Client: The target is a tetratricopeptide repeat protein from uncultured Campylobacter sp.

Target sequence: MKKMILALVLLGYAAFGGLGTKIDEIICEAGHADSCASSAASYLKEAERSDNLTPEIDLGKAAEFLGKACAGKHKASCLQLGMMYQEGKGTKQDMAQAAQLYKKSCDGIGGEWTACGLYAEYQIGIEEMQEAALYYEKACRLGDWARLGTTDEKVGDIVNHLCEASESLKSFRPKESAAQRLLRDAARS

Starting binder: MKKLSPEAKAALKKVQKAQKAYQKAVKELVKKGGKNPELKEKVIKAQALFQYHVSRFRFIIRIEAKQ

Predicted complex (target, then binder):
């Protein structure tokens, strides 16, 4: 009788590493988006282990938690999940779903400039010219901001491309007002 | 530069396709008298796509030249 109780307690301790993951998952289910993102990161790391014989299970868990983080407005998680849908990692490949997630990552304050670009590339690929033009413009504008914080030449080249794409499609956007043009010109070097 | 990567070759193929689509759209508009509003919209779209694909191809070449 006492040996059985002790064995049950010791089995509980044997899941100690899993207990940390379980705590993040519990806090995630209470609606904390950062804990959802942390849970997803743990499953992504587990899926990358060379001795993992079933990485698709861990990728599926990661996608589930990224979805919860994204619903909680964690924009980096929306971007990550969108890339997983685009590649069919932990999900069935779905470019339309990826695009919706890129749009969520792009929209609003604190939007990811790379997500804006990825959404615009999807839209130009299906020849939605107005939507592509709008999101290339946003990608260019946010990307100009991002390159002020780095000397990475690849960032500059990517942003230049996004801005050139925006210019190529400008006839599909509403005309910029004189006030808007002045504000934009004042912000540029 | 004579040895285009697979990515650069695919991008160039899109430029060539967009150029042909633009030329076809212009020819069709002219054949119908040059004033058909639906055909004018097709020409505007084809021109924008051609400019976009040229810009994209130049970007790919620029990036690959720095590697």
């Amino acid at each position: 009788m006492k040996k059985m109780i002790l064995a049950l307690v010791l089995l509980g301790y044997a899941a100690f590493g899993g207990l940390g993951t379980k705590i993040d998952e519990i806090i995630c289910e209470a609606g904390h988006a950062d804990s959802c993102a942390s849970s997803a990161a743990s499953y992504l790391k587990e899926a990358e282990r060379s001795d993992n014989l079933t990485p698709e299970i861990d990728l599926g868990k990661a996608a589930e938690f990224l979805g919860k983080a994204c619903a909680g407005k964690h924009k980096a998680s929306c971007l990550q999940l969108g890339m997983m849908y685009q590649e069919g990692k932990g999900t069935k490949q779905d470019m339309a779903q990826a695009a919706q997630l890129y749009k969520k990552s792009c929209d609003g304050i604190g939007g990811e400039w790379t997500a804006c670009g990825l959404y615009a590339e999807y839209q130009i690929g299906i020849e939605e010219m107005q939507e592509a033009a709008l999101y290339y413009e946003k990608a260019c504008r946010l990307g100009d901001w991002a390159r002020l914080g780095t000397t990475d030449e690849k960032v500059g080249d990517i942003v230049n491309h996004l801005c050139e794409a925006s210019e190529s499609l400008k006839s599909f956007r509403p005309k910029e007002s004189a006030a808007q043009r002045l504000l934009r010109d004042a912000a540029r070097s | 530069m004579k040895k285009l990567s697979p990515e650069a070759k695919a991008a160039l193929k899109k430029v060539q396709k967009a150029q042909k689509a633009y030329q076809k759209a212009v020819k069709e508009l002219v054949k119908k008298g040059g004033k058909n509003p639906e055909l004018k919209e097709k020409v505007i779209k084809a021109q924008a796509l051609f400019q976009y694909h040229v810009s994209r191809f130049r970007f790919i070449i620029r990036i690959e030249a720095k590697q």

Consultant: Every structure and binding outcome here comes from computational prediction, not measurement.

Client: The first round puts p.Tyr52Arg and p.Arg56Gln into the binder's second helix. What happens?

Consultant: Predicted binding is much weaker. Binder Tyr52 packs against target Ile124, Tyr136 and Ala165 and hydrogen-bonds to Tyr136, while binder Arg56 rests on target His161. The variant has no reliable placement, and either substitution could be responsible. The starting design remains the parent.

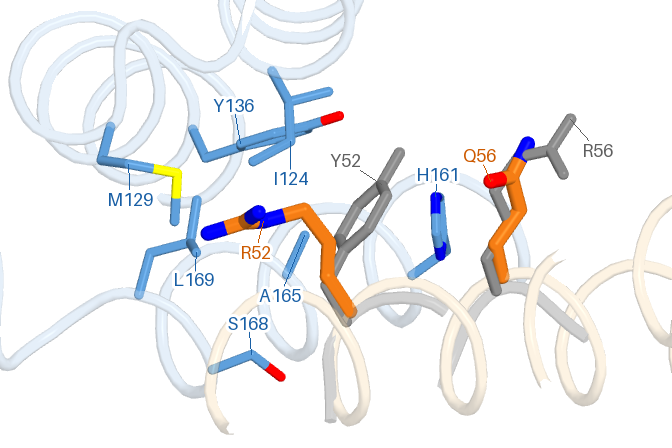
p.Tyr52Arg and p.Arg56Gln overlaid on the parent's pose near target Ile124, Tyr136 and His161, with old side chains gray, new ones orange and target residues blue. Each close-up shows one of several predicted models, with close polar atoms joined by dashes; the discussion ignores those that don't recur across predictions.

Client: What about p.Lys66Arg, near the end of that helix?

Consultant: Predicted affinity is essentially unchanged. Lysine forms a salt bridge with target Asp157; arginine keeps it and adds one to target Glu153. Either positive side chain seems to suit this acidic patch, and the parent keeps lysine.

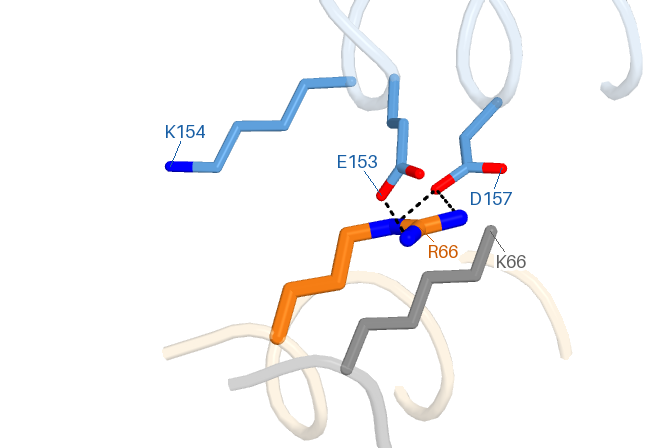
p.Lys66Arg beside target Glu153, Lys154 and Asp157.

Client: And p.Phe59Val, also in the second helix?

Consultant: The predicted effect is strongly negative. The binder's phenylalanine lies against target Asp157, Ile158 and His161. Valine is probably too short to cover that surface, and no dependable pose emerges.

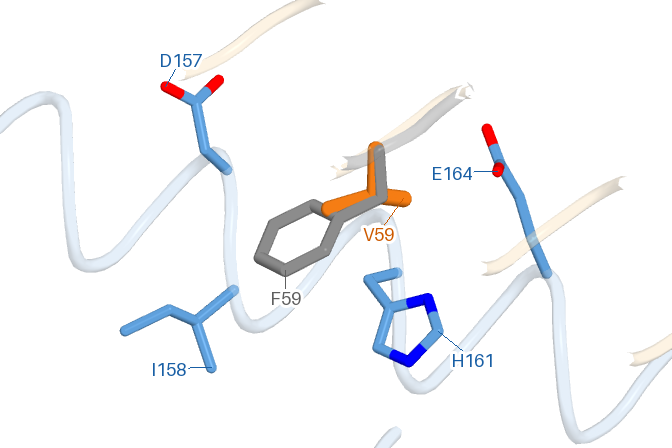
p.Phe59Val overlaid on the parent's pose near target Asp157, Ile158 and His161.

Client: How do p.Arg62Lys and p.Ile63Met fare together?

Consultant: Predicted affinity rises. Binder Arg62 only grazes target Asp157, whereas lysine forms a salt bridge with it. Binder Ile63 packs against Asp157, and the longer, flexible methionine also reaches target Lys154. Either could help, and both enter the new parent.

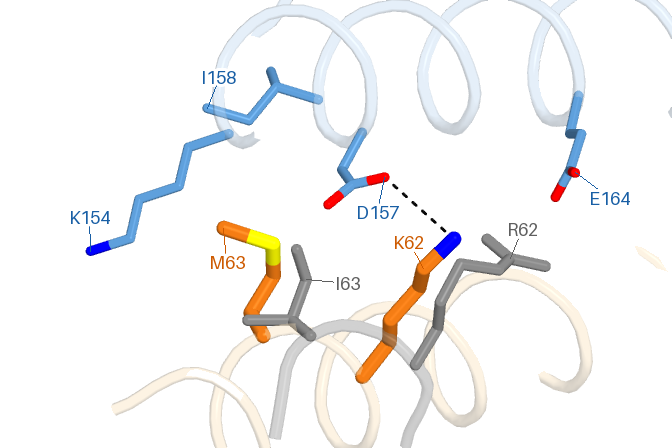
p.Arg62Lys and p.Ile63Met beside target Lys154 and Asp157.

Client: Next come p.Ala48Gly, p.Arg56Glu, p.Phe59Leu and p.Met63Asp, all in the second helix.

Consultant: Predicted affinity falls sharply, with no trustworthy pose. In this parent, binder Arg56 forms a salt bridge with target Glu121, which glutamate would likely repel. Aspartate likewise brings negative charge toward target Asp157, leucine removes the ring on target His161, and glycine trims a marginal contact. Their effects cannot be separated here.

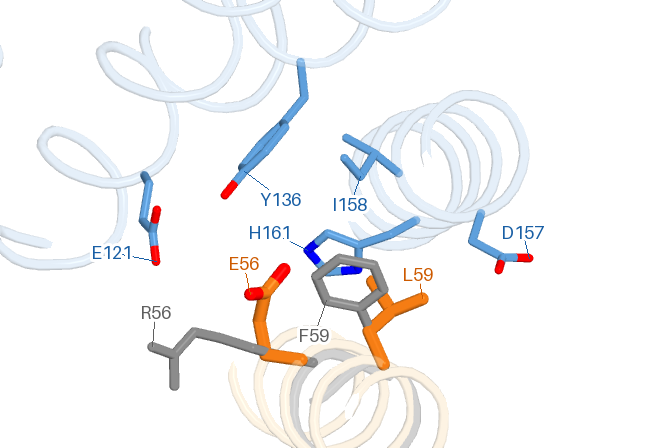
p.Arg56Glu and p.Phe59Leu overlaid on the parent's pose near target Glu121, Ile158 and His161.

Client: What does p.Ala48Gly do alone?

Consultant: Predicted binding is stronger, so it is carried forward. Alanine brushes target Met129, Ser168, Leu169 and Phe172; glycine brushes only Ser168 and Leu169. Binder Tyr52 gains packing on target Leu169. Binder Lys45 trades target Glu127 for Ser171, and binder Ile44 leaves Phe172. Removing the methyl group may let the helix settle differently.

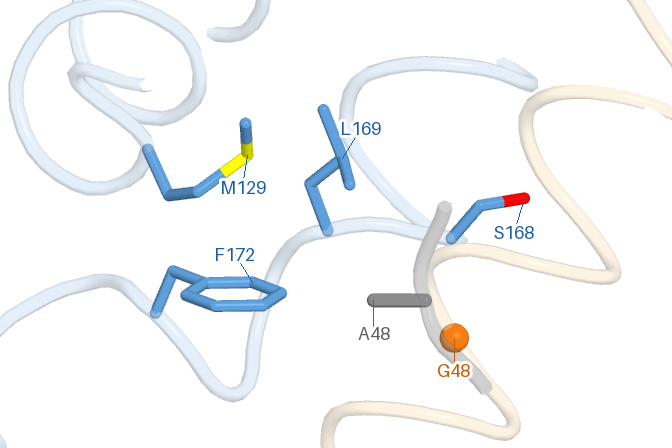
p.Ala48Gly facing target Met129, Ser168, Leu169 and Phe172.

Client: And p.Lys32Ala, in the first helix?

Consultant: The predicted effect is about neutral. Neither side chain makes lasting contact with the target, and the parent stays as it is.

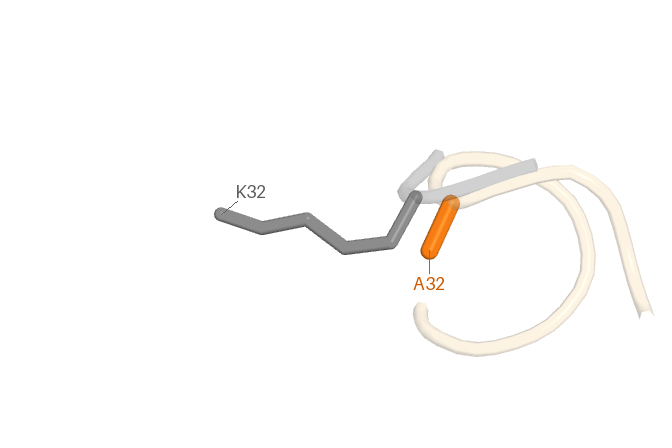
p.Lys32Ala, with no target residue close enough to draw.

Client: What follows from p.Arg58Lys with p.Lys66Leu?

Consultant: Predicted binding weakens. Binder position 58, in the second helix, has no stable target contact either way. Binder Lys66 now pairs with target Glu153 and Asp157, and leucine exchanges those salt bridges for packing on target Lys154. The lost charge is the likelier cause, though it is not isolated.

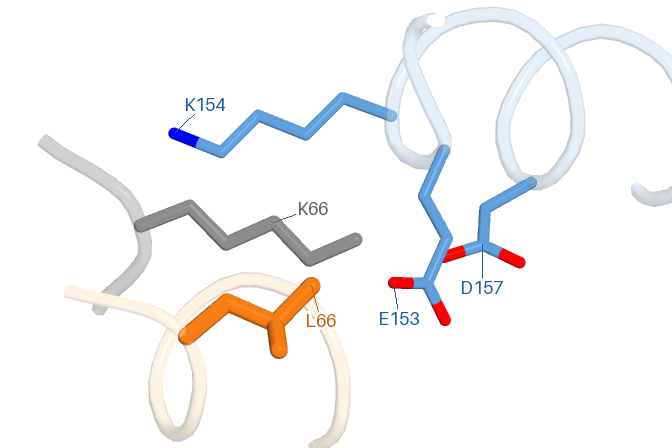
p.Lys66Leu beside target Glu153, Lys154 and Asp157.

Client: How about p.Phe59His?

Consultant: There is a large fall in predicted affinity, and the binder's placement becomes uncertain. Histidine is also aromatic, but smaller and more polar, so it may poorly replace phenylalanine's packing on target Ile158 and His161.

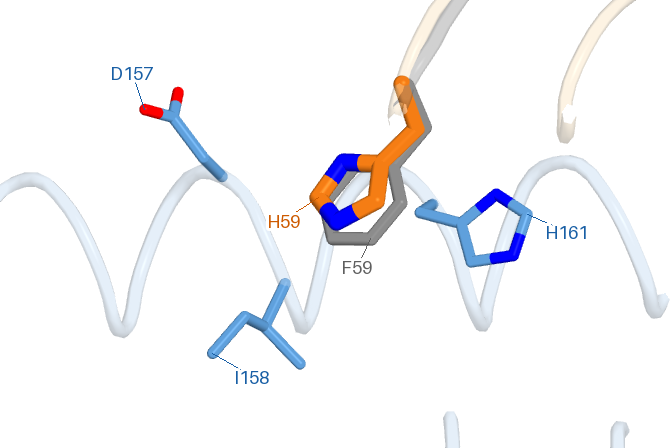
p.Phe59His overlaid on the parent's pose near target Ile158 and His161.

Client: This round combines p.Leu12Gln in the first helix with p.Glu41Leu, p.Lys45Arg and p.Leu49Ala in the second.

Consultant: The predicted effect is positive, and all four join the parent. Binder Arg45 retains lysine's packing on target Ser171 and Phe172 and adds a hydrogen bond to Ser171's backbone. Binder Lys17 gains a salt bridge with target Glu127. In the binder, position 12 stays out of contact, 41 loses a faint touch on target Ser171, and 49 still skims target Met129 and Leu169. No single substitution can take the credit.

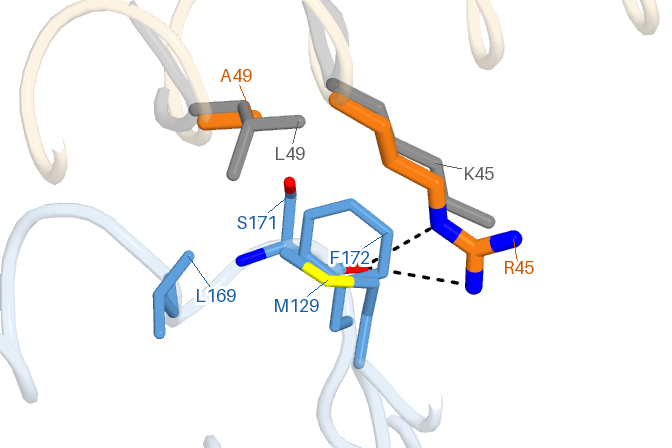
p.Lys45Arg and p.Leu49Ala near target Met129, Leu169, Ser171 and Phe172.

Client: What about p.Arg56Thr with p.Phe59Thr?

Consultant: Predicted binding is far weaker, without a credible pose. Short threonines probably reproduce neither arginine's salt bridge to target Glu121 nor phenylalanine's packing on target Ile158, and both original residues also lean on target His161.

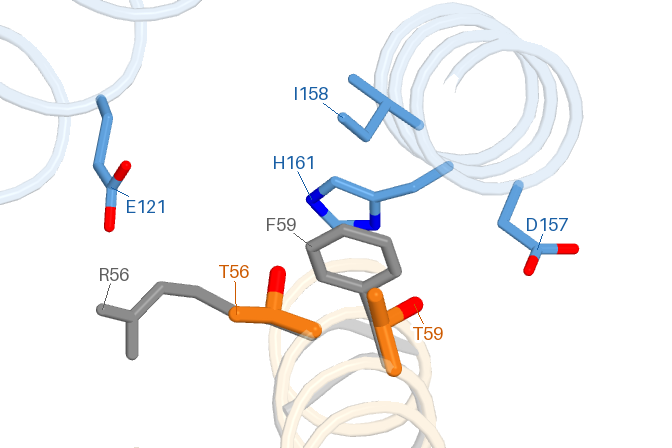
p.Arg56Thr and p.Phe59Thr overlaid on the parent's pose near target Glu121, Ile158 and His161.

Client: And p.Tyr52Leu?

Consultant: Predicted affinity falls steeply. Tyrosine sits among target Ile124, Tyr136, Ala165 and Leu169. Leucine is hydrophobic but lacks the broad ring and the hydroxyl for bonding to Tyr136, which may explain why no reliable pose remains.

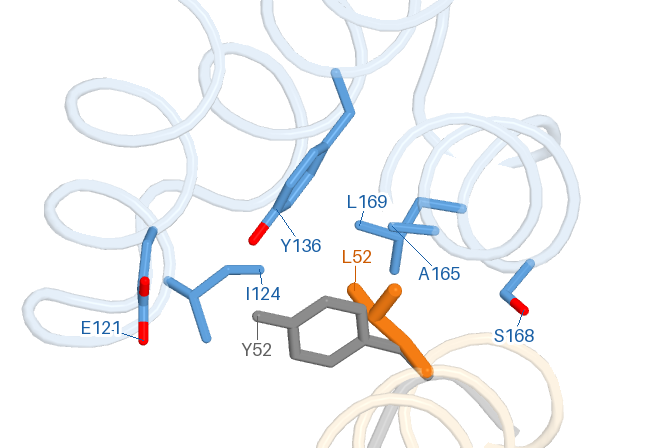
p.Tyr52Leu overlaid on the parent's pose near target Ile124, Tyr136, Ala165 and Leu169.

Client: How does p.Arg56Leu with p.Lys66Thr compare?

Consultant: The predicted effect is negative. Leucine still packs on target His161 but loses the salt bridge to target Glu121. Threonine gives up those to target Glu153 and Asp157 and makes no lasting contact. Either lost charge could matter.

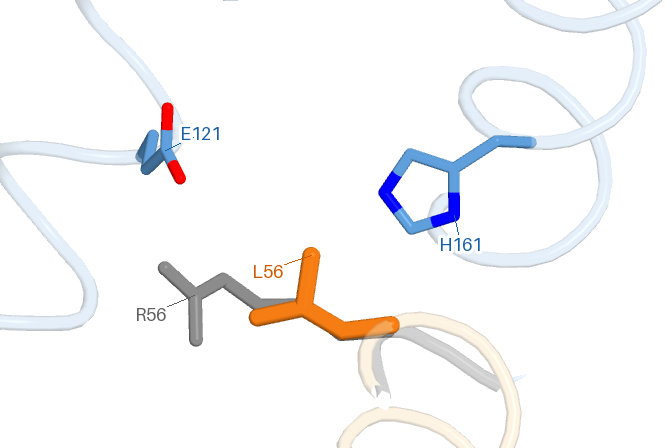
p.Arg56Leu beside target Glu121 and His161.

Client: And p.Tyr52Phe with p.Arg56Ser?

Consultant: Predicted binding weakens greatly. Phenylalanine keeps tyrosine's packing partners but cannot hydrogen-bond to target Tyr136. Serine loses target Glu121 and hardly reaches target His161. The ring alone seems insufficient, though the hydroxyl's share of the loss is unknown.

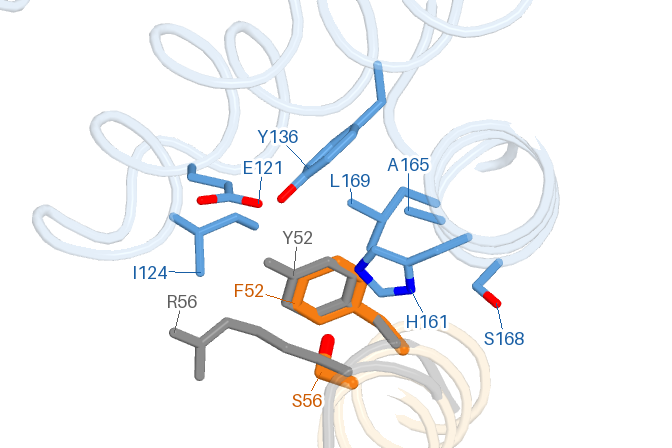
p.Tyr52Phe and p.Arg56Ser near target Glu121, Tyr136 and His161.

Client: What does p.Phe59Gln do?

Consultant: Its predicted effect is heavily negative, leaving the pose unresolved. Glutamine has length but no nonpolar ring to lay against target Ile158 and His161. Together with valine and histidine, it suggests that both bulk and hydrophobicity matter here.

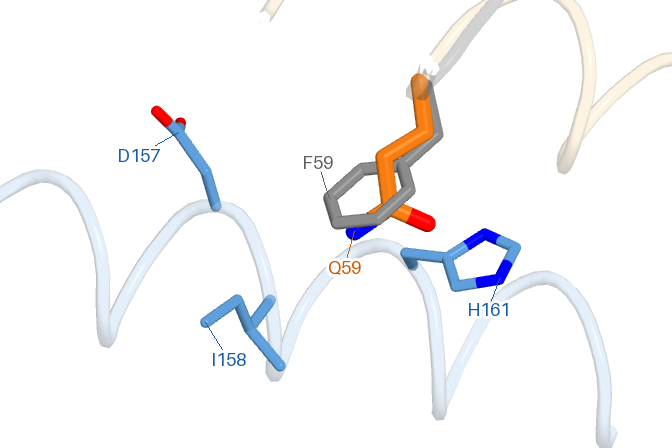
p.Phe59Gln overlaid on the parent's pose near target Ile158 and His161.

Client: And p.Lys66Phe?

Consultant: Predicted affinity falls. The ring packs against target Glu153 and Lys154, but the salt bridges to target Glu153 and Asp157 disappear. Packing seems a poor substitute for charge here, as with leucine.

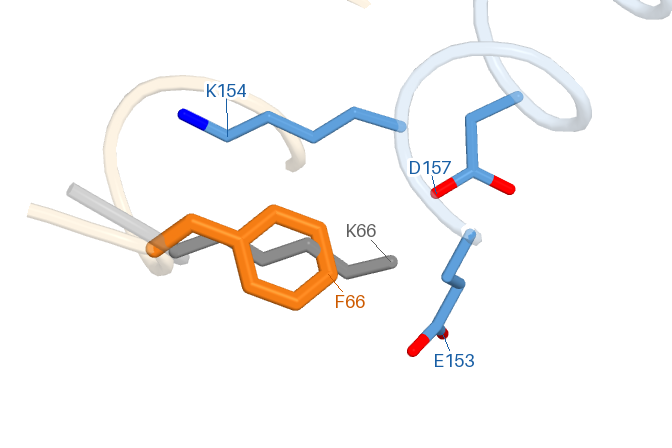
p.Lys66Phe beside target Glu153, Lys154 and Asp157.

Client: What about p.Arg45Trp?

Consultant: Predicted binding is weaker. Like arginine, tryptophan packs on target Ser171 and Phe172 and hydrogen-bonds to Ser171's backbone, so the contacts do not explain the difference. The parent keeps arginine.

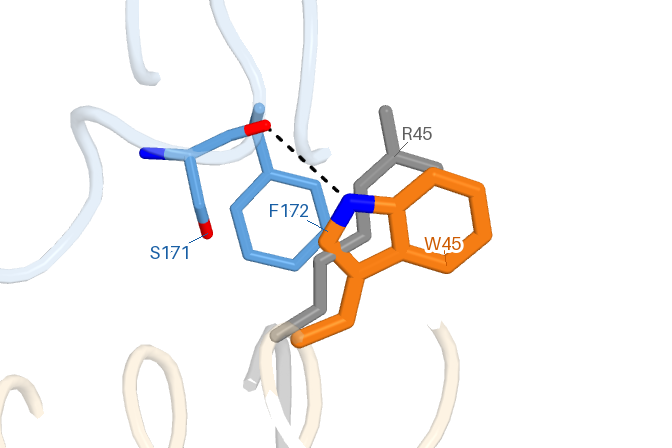
p.Arg45Trp beside target Ser171 and Phe172.

Client: Which design comes out best overall?

Consultant: The parent carrying p.Leu12Gln, p.Glu41Leu, p.Lys45Arg, p.Ala48Gly, p.Leu49Ala, p.Arg62Lys and p.Ile63Met. Its predicted binding is much stronger than the starting design's, and its interface is modelled with confidence.

Final binder: MKKLSPEAKAAQKKVQKAQKAYQKAVKELVKKGGKNPELKLKVIRAQGAFQYHVSRFRFIIKMEAKQ

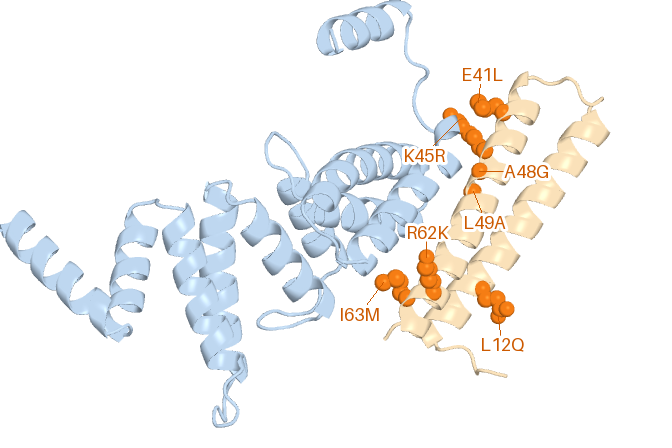
The final complex, with the target pale blue, the binder pale orange and side chains that differ from the start as orange spheres.

Client: So what does this target want from a binder?

Consultant: The predictions favor a helix anchored by two aromatic residues: binder Tyr52, packed among target Ile124, Ala165 and Leu169 and hydrogen-bonded to Tyr136, and binder Phe59, against target Ile158 and His161. Between them, binder Ser55 hydrogen-bonds to target Glu164.

They also favor positive side chains facing the target's acidic residues: binder Arg56 at Glu121, Lys62 at Asp157, and lysine or arginine at binder position 66 by Glu153 and Asp157. Glycine is preferred to alanine at binder position 48. Binder Arg45 by target Ser171 and Met63 on target Lys154 belong to favored combinations, though their individual gains are unproven, as is that of Lys62.

The predictions argue against smaller or more polar replacements for either aromatic anchor, tryptophan at binder position 45, and loss of positive charge at binder position 66 or probably 56, which only ever changes alongside other positions.